The binder covers a largely helical surface of an archaeal CBS domain-containing protein, where segments from near both ends of the chain present hydrophobic side chains among charged ones. All structures and binding outcomes here are computed predictions, and none comes from an experiment.

Target sequence: MDLKPHNLQQFGQIKVGEIMIQDPLYITPNEKISTTELLMLRKNIGGLPVVSSRDEKQLLGIITQRDIRLAKFAMSIESQTLVRDLMTSEPYVAKKTDTLKNILKKMFRFNIERLPVVNEQNQLVGLVLERNILDKLAEFLINE

Starting minibinder, 66 residues: DRDDDDDDRRRRARRIMRAIMAFLGDLMRDVPPDQRPAQAARIARVVRRFLARYDNDRDDDDYYRR

Predicted complex (target, then binder):
Amino acid sequence: MDLKPHNLQQFGQIKVGEIMIQDPLYITPNEKISTTELLMLRKNIGGLPVVSSRDEKQLLGIITQRDIRLAKFAMSIESQTLVRDLMTSEPYVAKKTDTLKNILKKMFRFNIERLPVVNEQNQLVGLVLERNILDKLAEFLINE
Amino acid sequence: DRDDDDDDRRRRARRIMRAIMAFLGDLMRDVPPDQRPAQAARIARVVRRFLARYDNDRDDDDYYRR
């Protein structure tokens, strides 16, 4: 017999704040792409939120390994190329109070695999990844 | 003896996989038709990662992509 619908509804009501990466790594727009790529490789991460400064942490964008690889393939990276030159500006965001169901809908609707989590002042407070939500779903169903 | 336990594990994994696919399929009803091939690829990634956990093959280099 298949799983009951109320179990999946219960999973969908979990809040982003409960599963988000707390205090995610981030970078600023003035950093060089070379430094950013090394950080991503060293920390085994595919993307970084871009914030205005370490003090203010206003969310400005997101930069990914895919963005960097595509720019290298197009021969559009030089030694002085900055994060601001390649980042996706004004990314979609999440709030800690969003539900996992609604975040997955947004991710599927807009073809997004990660969302920065921001507070009411647009400051970065977390990062939620589609893969972590789906891994959590699998764990939720296994443990039933 | 071990074959019975392996069969039970495989049956449970198939049930869980069907539930995951049903849940994700329900979410896809809100997705525009022109985006559905990309979403099917995402579902396939979920299936592959789930099966890798059950095979004890740990390809842990799952970098997040756009």

Each mutant is built on the working design, the best so far, and compared with it. Swapped residues are always the binder's. The starting design has no reliable pose, so its contacts cannot be assigned.

## Mutant 1

Ile16Thr and Arg18Ile alter helix 1, and Arg42Ala alters helix 2. Together they are predicted to destabilize the complex. The pose remains uncertain, leaving the cause open.

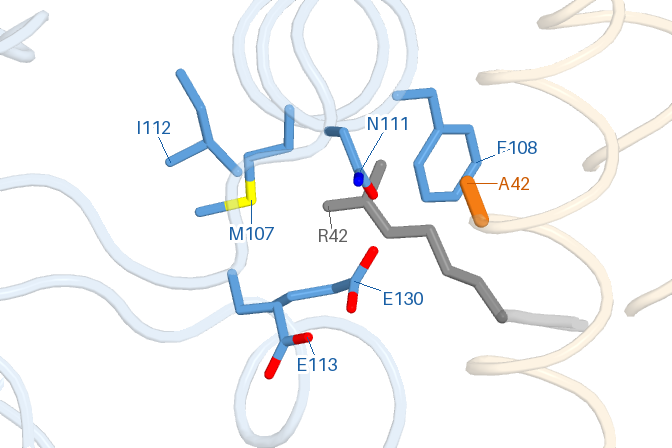
Arg42Ala near target Phe108, Asn111 and Glu130, with the old side chain gray, the new one orange and target residues blue. These views use one predicted model apiece and draw its polar contacts as dashes; the text counts only contacts that most of the models share.

## Mutant 2

Asp30Asn removes a loop charge, and Tyr64Pro stiffens the tail. The prediction is a less stable complex. No dependable pose emerges to explain it.

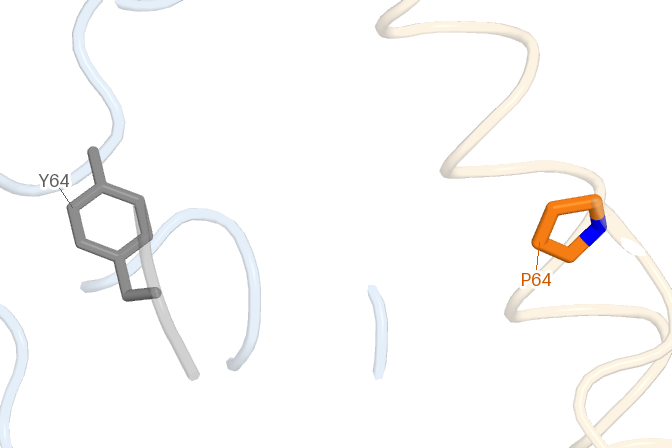
Tyr64Pro, with the old binder overlaid on the new pose and no target residue close enough to draw.

## Mutant 3

Ile20Pro in helix 1 accompanies Tyr64Phe. This pair is predicted to destabilize the complex, whose pose stays unresolved. Proline may disrupt the helix, though its effect is not isolated.

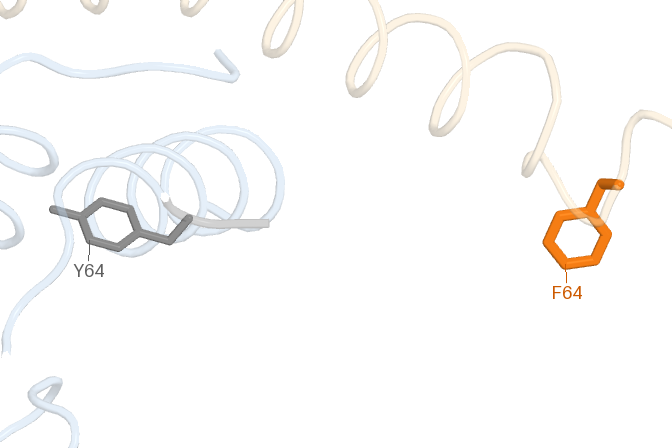
Tyr64Phe, with the old binder overlaid on the new pose and no target residue within drawing range.

## Mutant 4

Ala19Glu adds a negative charge to helix 1. Predicted stability is essentially unchanged, and the binder's placement is still unclear.

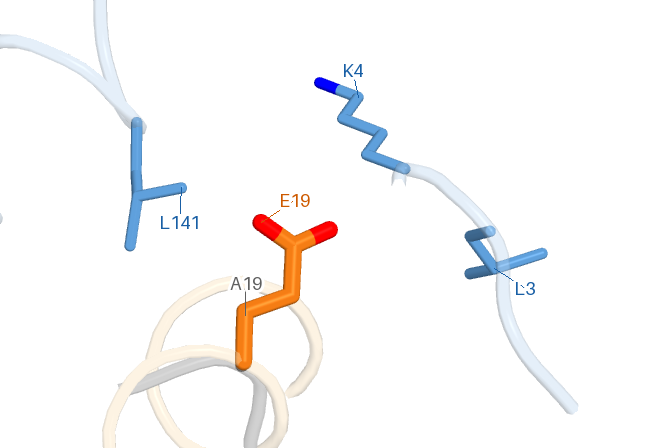
Ala19Glu near target Leu3, Lys4 and Leu141.

## Mutant 5

Val31Leu lengthens a side chain between the helices. The complex is predicted to be about as stable as before. Leu31 rests against target Arg109, apparently to little benefit.

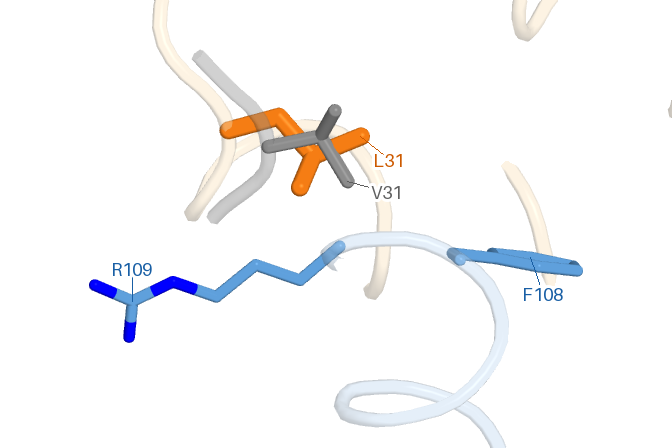
Val31Leu beside target Phe108 and Arg109.

## Mutant 6

Phe23Ile removes a ring from helix 1, while Tyr64Phe and Arg65Gln alter the tail. Predicted stability falls. Without a trustworthy pose, no swap can be singled out.

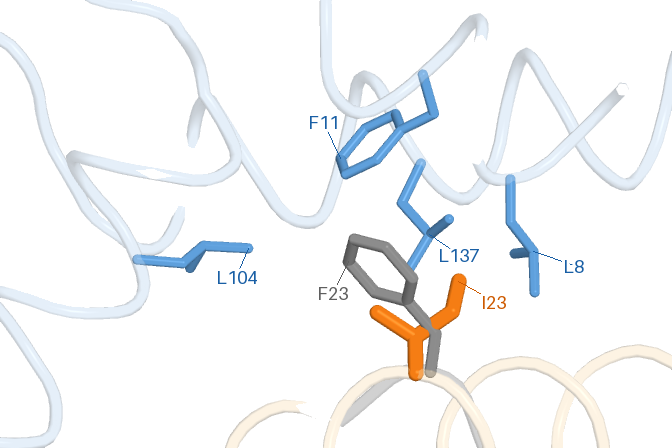
Phe23Ile near target Leu8, Phe11, Leu104 and Leu137.

## Mutant 7

Phe23Asp comes with the conservative Arg53Lys in helix 2. The two are predicted to destabilize the complex, and no contacts can be assigned.

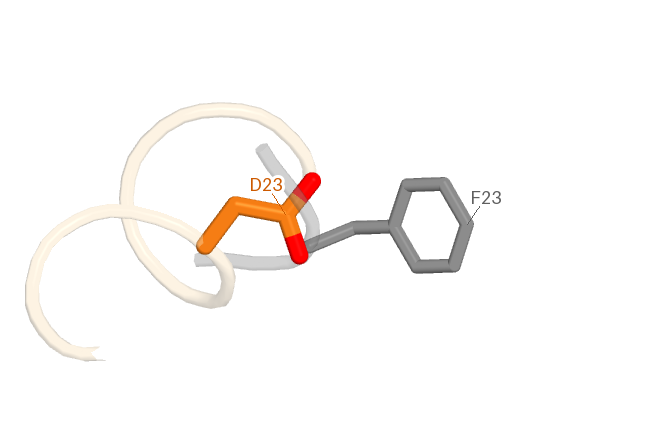
Phe23Asp, with the old binder overlaid on the new pose and no target residue near enough to show.

## Mutant 8

Phe23Arg is paired with Gln35Met in helix 2. The modelled complex is less stable and its pose uncertain. Mutants 6 to 8 all lose the ring at position 23, suggesting that it matters, although each carries other swaps.

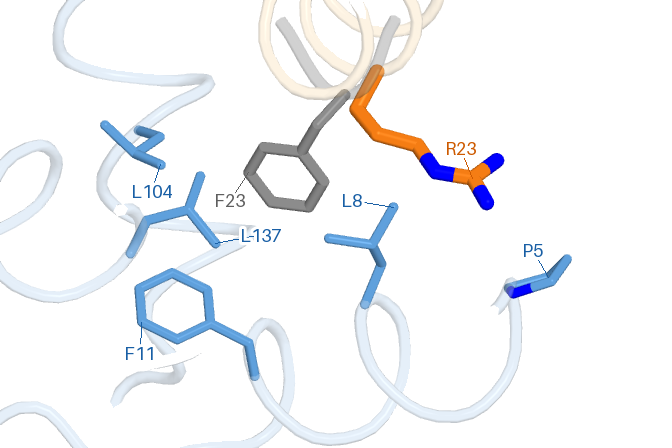
Phe23Arg near target Pro5, Leu8, Phe11 and Leu137.

## Mutant 9

Val46Ala shortens a side chain in helix 2. It is predicted to stabilize the complex, and this mutant becomes the working design. A credible pose appears, with Ala46 against target Leu134. Alanine favors helices more than valine does and may also let the binder approach more closely.

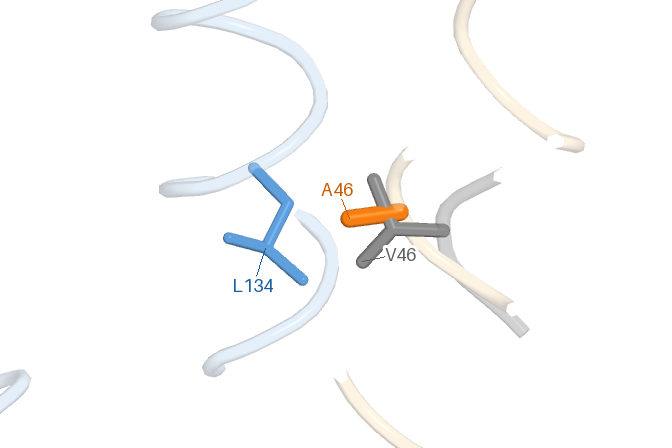
Val46Ala beside target Leu134.

## Mutant 10

Arg65Gln neutralizes a tail residue that has no persistent contact with the target. Predicted stability holds about level. Gln65 also finds no partner, which probably explains the indifference.

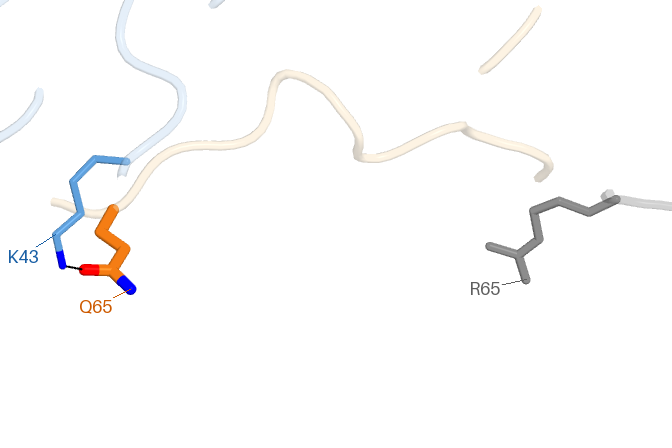
Arg65Gln near target Lys43, with the old binder overlaid on the new pose.

## Mutant 11

Phe50Trp, Asp61Pro and Tyr64Leu are made together. Phe50 lies against target Ala138 and Ile142, while the two tail residues have no lasting contacts. The combination is predicted to stabilize the complex and is carried forward.

Trp50 covers target Leu134 and Ala138 and hydrogen-bonds to Asp135. Pro61 stays free, and Leu64 grazes the target around Arg131 and Asn132. The pose also shifts: binder Ala19 replaces Ile16 and Ile20 against target Leu141, binder Leu27 leaves target Phe108, and binder Met28 reaches target Lys105 and Arg109. Tryptophan's broad ring and hydrogen-bond donor plausibly suit this partly polar site, but the swaps are not tested separately.

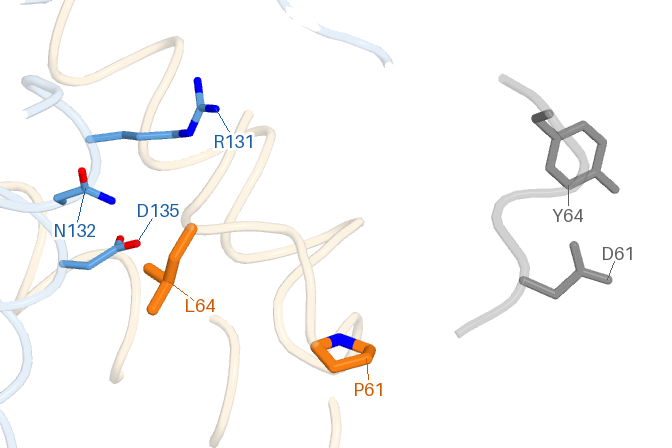
Tyr64Leu and Asp61Pro with target Arg131, Asn132 and Asp135, and the old binder overlaid on the new pose.

## Mutant 12

Ala46Ile enlarges a residue now nestled against target Phe108. It is predicted to destabilize the complex severely, and the pose becomes unreliable. Both valine and isoleucine fare worse than alanine here, suggesting too little room for a branched side chain.

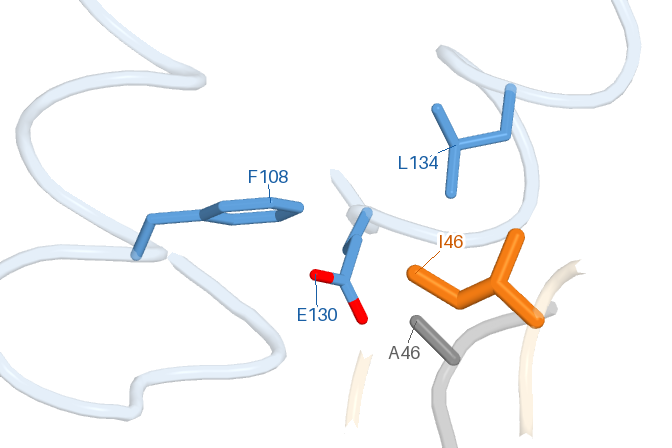
Ala46Ile near target Phe108, Glu130 and Leu134.

## Mutant 13

Phe23Tyr adds a hydroxyl to a ring that sits against target Leu8, Phe11 and Leu137. The swap is predicted to stabilize the complex and joins the working design. Tyr23 keeps the same hydrophobic partners, so the contacts do not explain the gain.

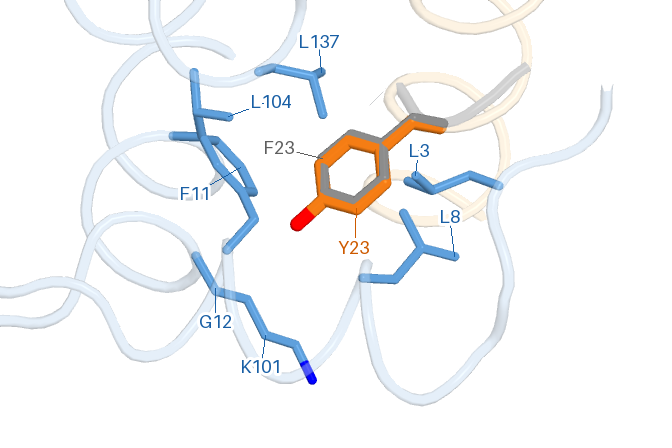
Phe23Tyr among target Leu8, Phe11, Lys101 and Leu137.

## Mutant 14

Arg53His and Tyr63Leu are combined. Arg53 lies along target Arg131 and forms a salt bridge with Asp135, while Tyr63 brushes target Asn44. The pair is predicted to destabilize the complex.

His53 keeps the Arg131 contact but offers Asp135 only a hydrogen bond, and Leu63 has no steady partner. Binder Met28 also loses target Arg109, and binder Gln39 loses its hydrogen bond to the target's Phe108 backbone. The missing salt bridge is a likely contributor, though not an isolated one.

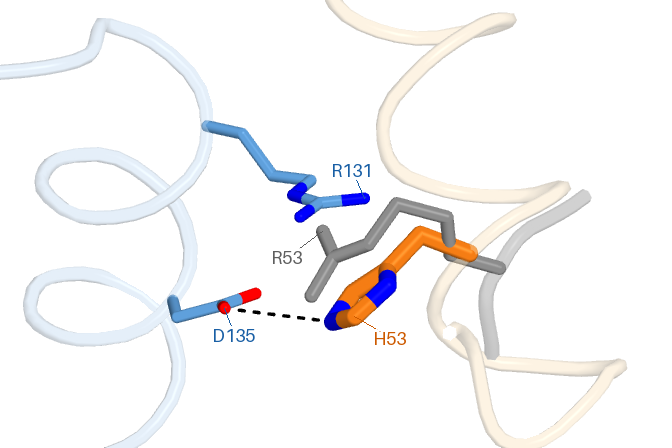
Arg53His beside target Arg131 and Asp135.

## Mutant 15

Tyr63Val and Leu64Gln replace tail residues that touch target Asn44, the tyrosine only lightly. The prediction shows little change in stability. Both new residues skim target Arg131, suggesting that these peripheral contacts are interchangeable.

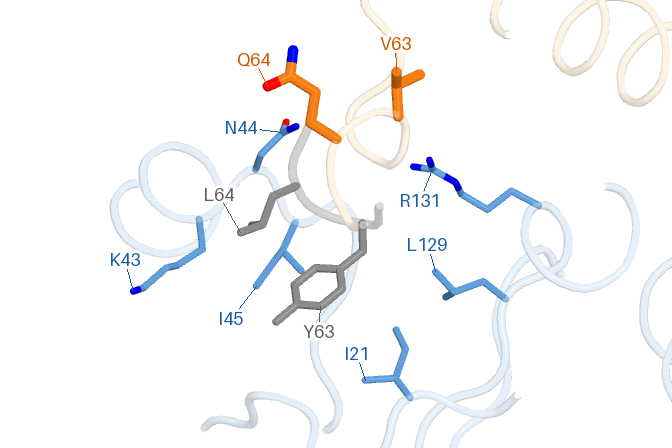
Leu64Gln and Tyr63Val near target Lys43, Asn44 and Arg131.

## Mutant 16

Tyr23Phe removes the hydroxyl from the ring against target Leu8, Phe11 and Leu137, and Asp62Met replaces a tail residue with no regular partner. A large destabilization of the complex is predicted.

Phe23 retains those contacts and adds target Leu3, Met62 stays free, and binder Arg45 loses a hydrogen bond to target Asn111. The direction agrees with the preference for tyrosine in mutant 13, but the drop exceeds that gain, so Asp62Met may contribute.

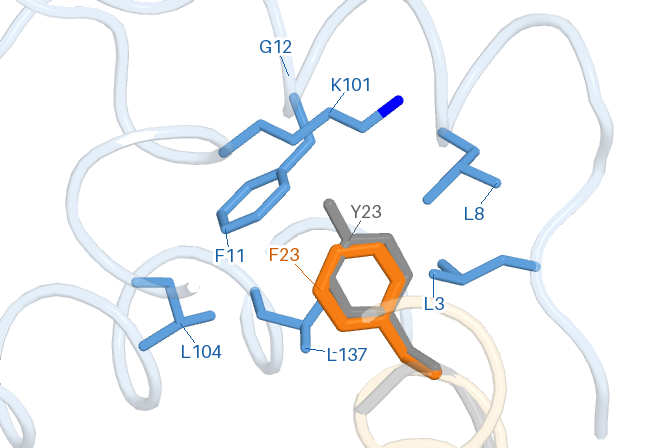
Tyr23Phe among target Leu3, Leu8, Phe11 and Leu137.

## Mutant 17

Ile20Met and Met21Thr alter neighbors in helix 1. Ile20 touches target Leu137, while Met21 has no consistent contact. The swaps are predicted to stabilize the complex, and both are kept. Met20 spans target Leu134, Leu137 and Ala138, whereas Thr21 remains unengaged. Methionine's flexible reach probably fills this hydrophobic patch better, although Met21Thr cannot be excluded as a cause.

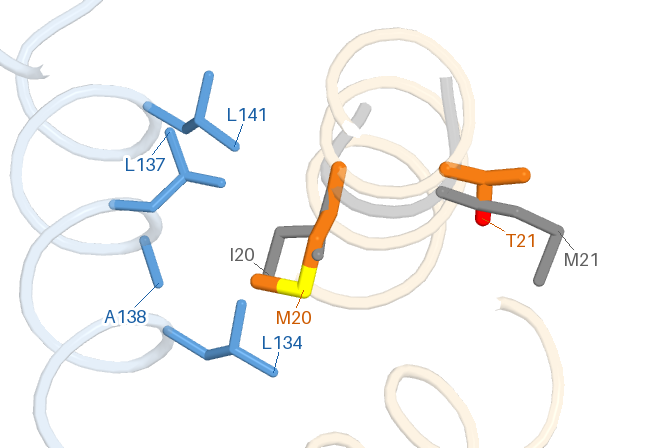
Ile20Met and Met21Thr with target Leu134, Leu137, Ala138 and Leu141.

## The final design

Mutant 17 is the best overall, carrying Ile20Met, Met21Thr, Phe23Tyr, Val46Ala, Phe50Trp, Asp61Pro and Tyr64Leu. Its interface is confidently modelled, and the complex is predicted to be far more stable than at the start.

Final sequence: DRDDDDDDRRRRARRIMRAMTAYLGDLMRDVPPDQRPAQAARIARAVRRWLARYDNDRDDPDYLRR

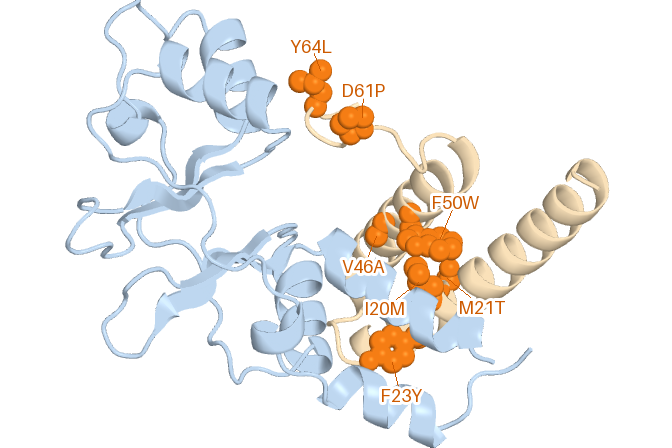
The final complex, with the target pale blue, the binder pale orange and side chains that differ from the start as orange spheres.

## What the target wants from a binder

The predictions favor a hydrophobic face on helix 1, with tyrosine at 23 against target Leu8, Phe11 and Leu137, and probably methionine at 20 across target Leu134, Leu137 and Ala138. Binder Ile16 and Ala19 cover target Leu141, while binder Leu24, Leu27 and Met28 continue the face over target Leu104, Lys105 and Phe108.

On helix 2, they favor a small residue at 46, which joins binder Gln39, Arg42 and Ile43 around target Phe108. Tryptophan at 50 appears to suit target Leu134, Ala138 and Asp135. Binder Arg42, Arg49 and Arg53 form salt bridges with target Glu130, Glu113 and Asp135, respectively, though none is tested alone.

The clearest feature to avoid is a branched side chain at 46. Losing the ring at 23, placing proline at 20 and replacing Arg53 also accompany predicted losses, always alongside other swaps. Changes confined to tail positions 63 to 65 make little predicted difference.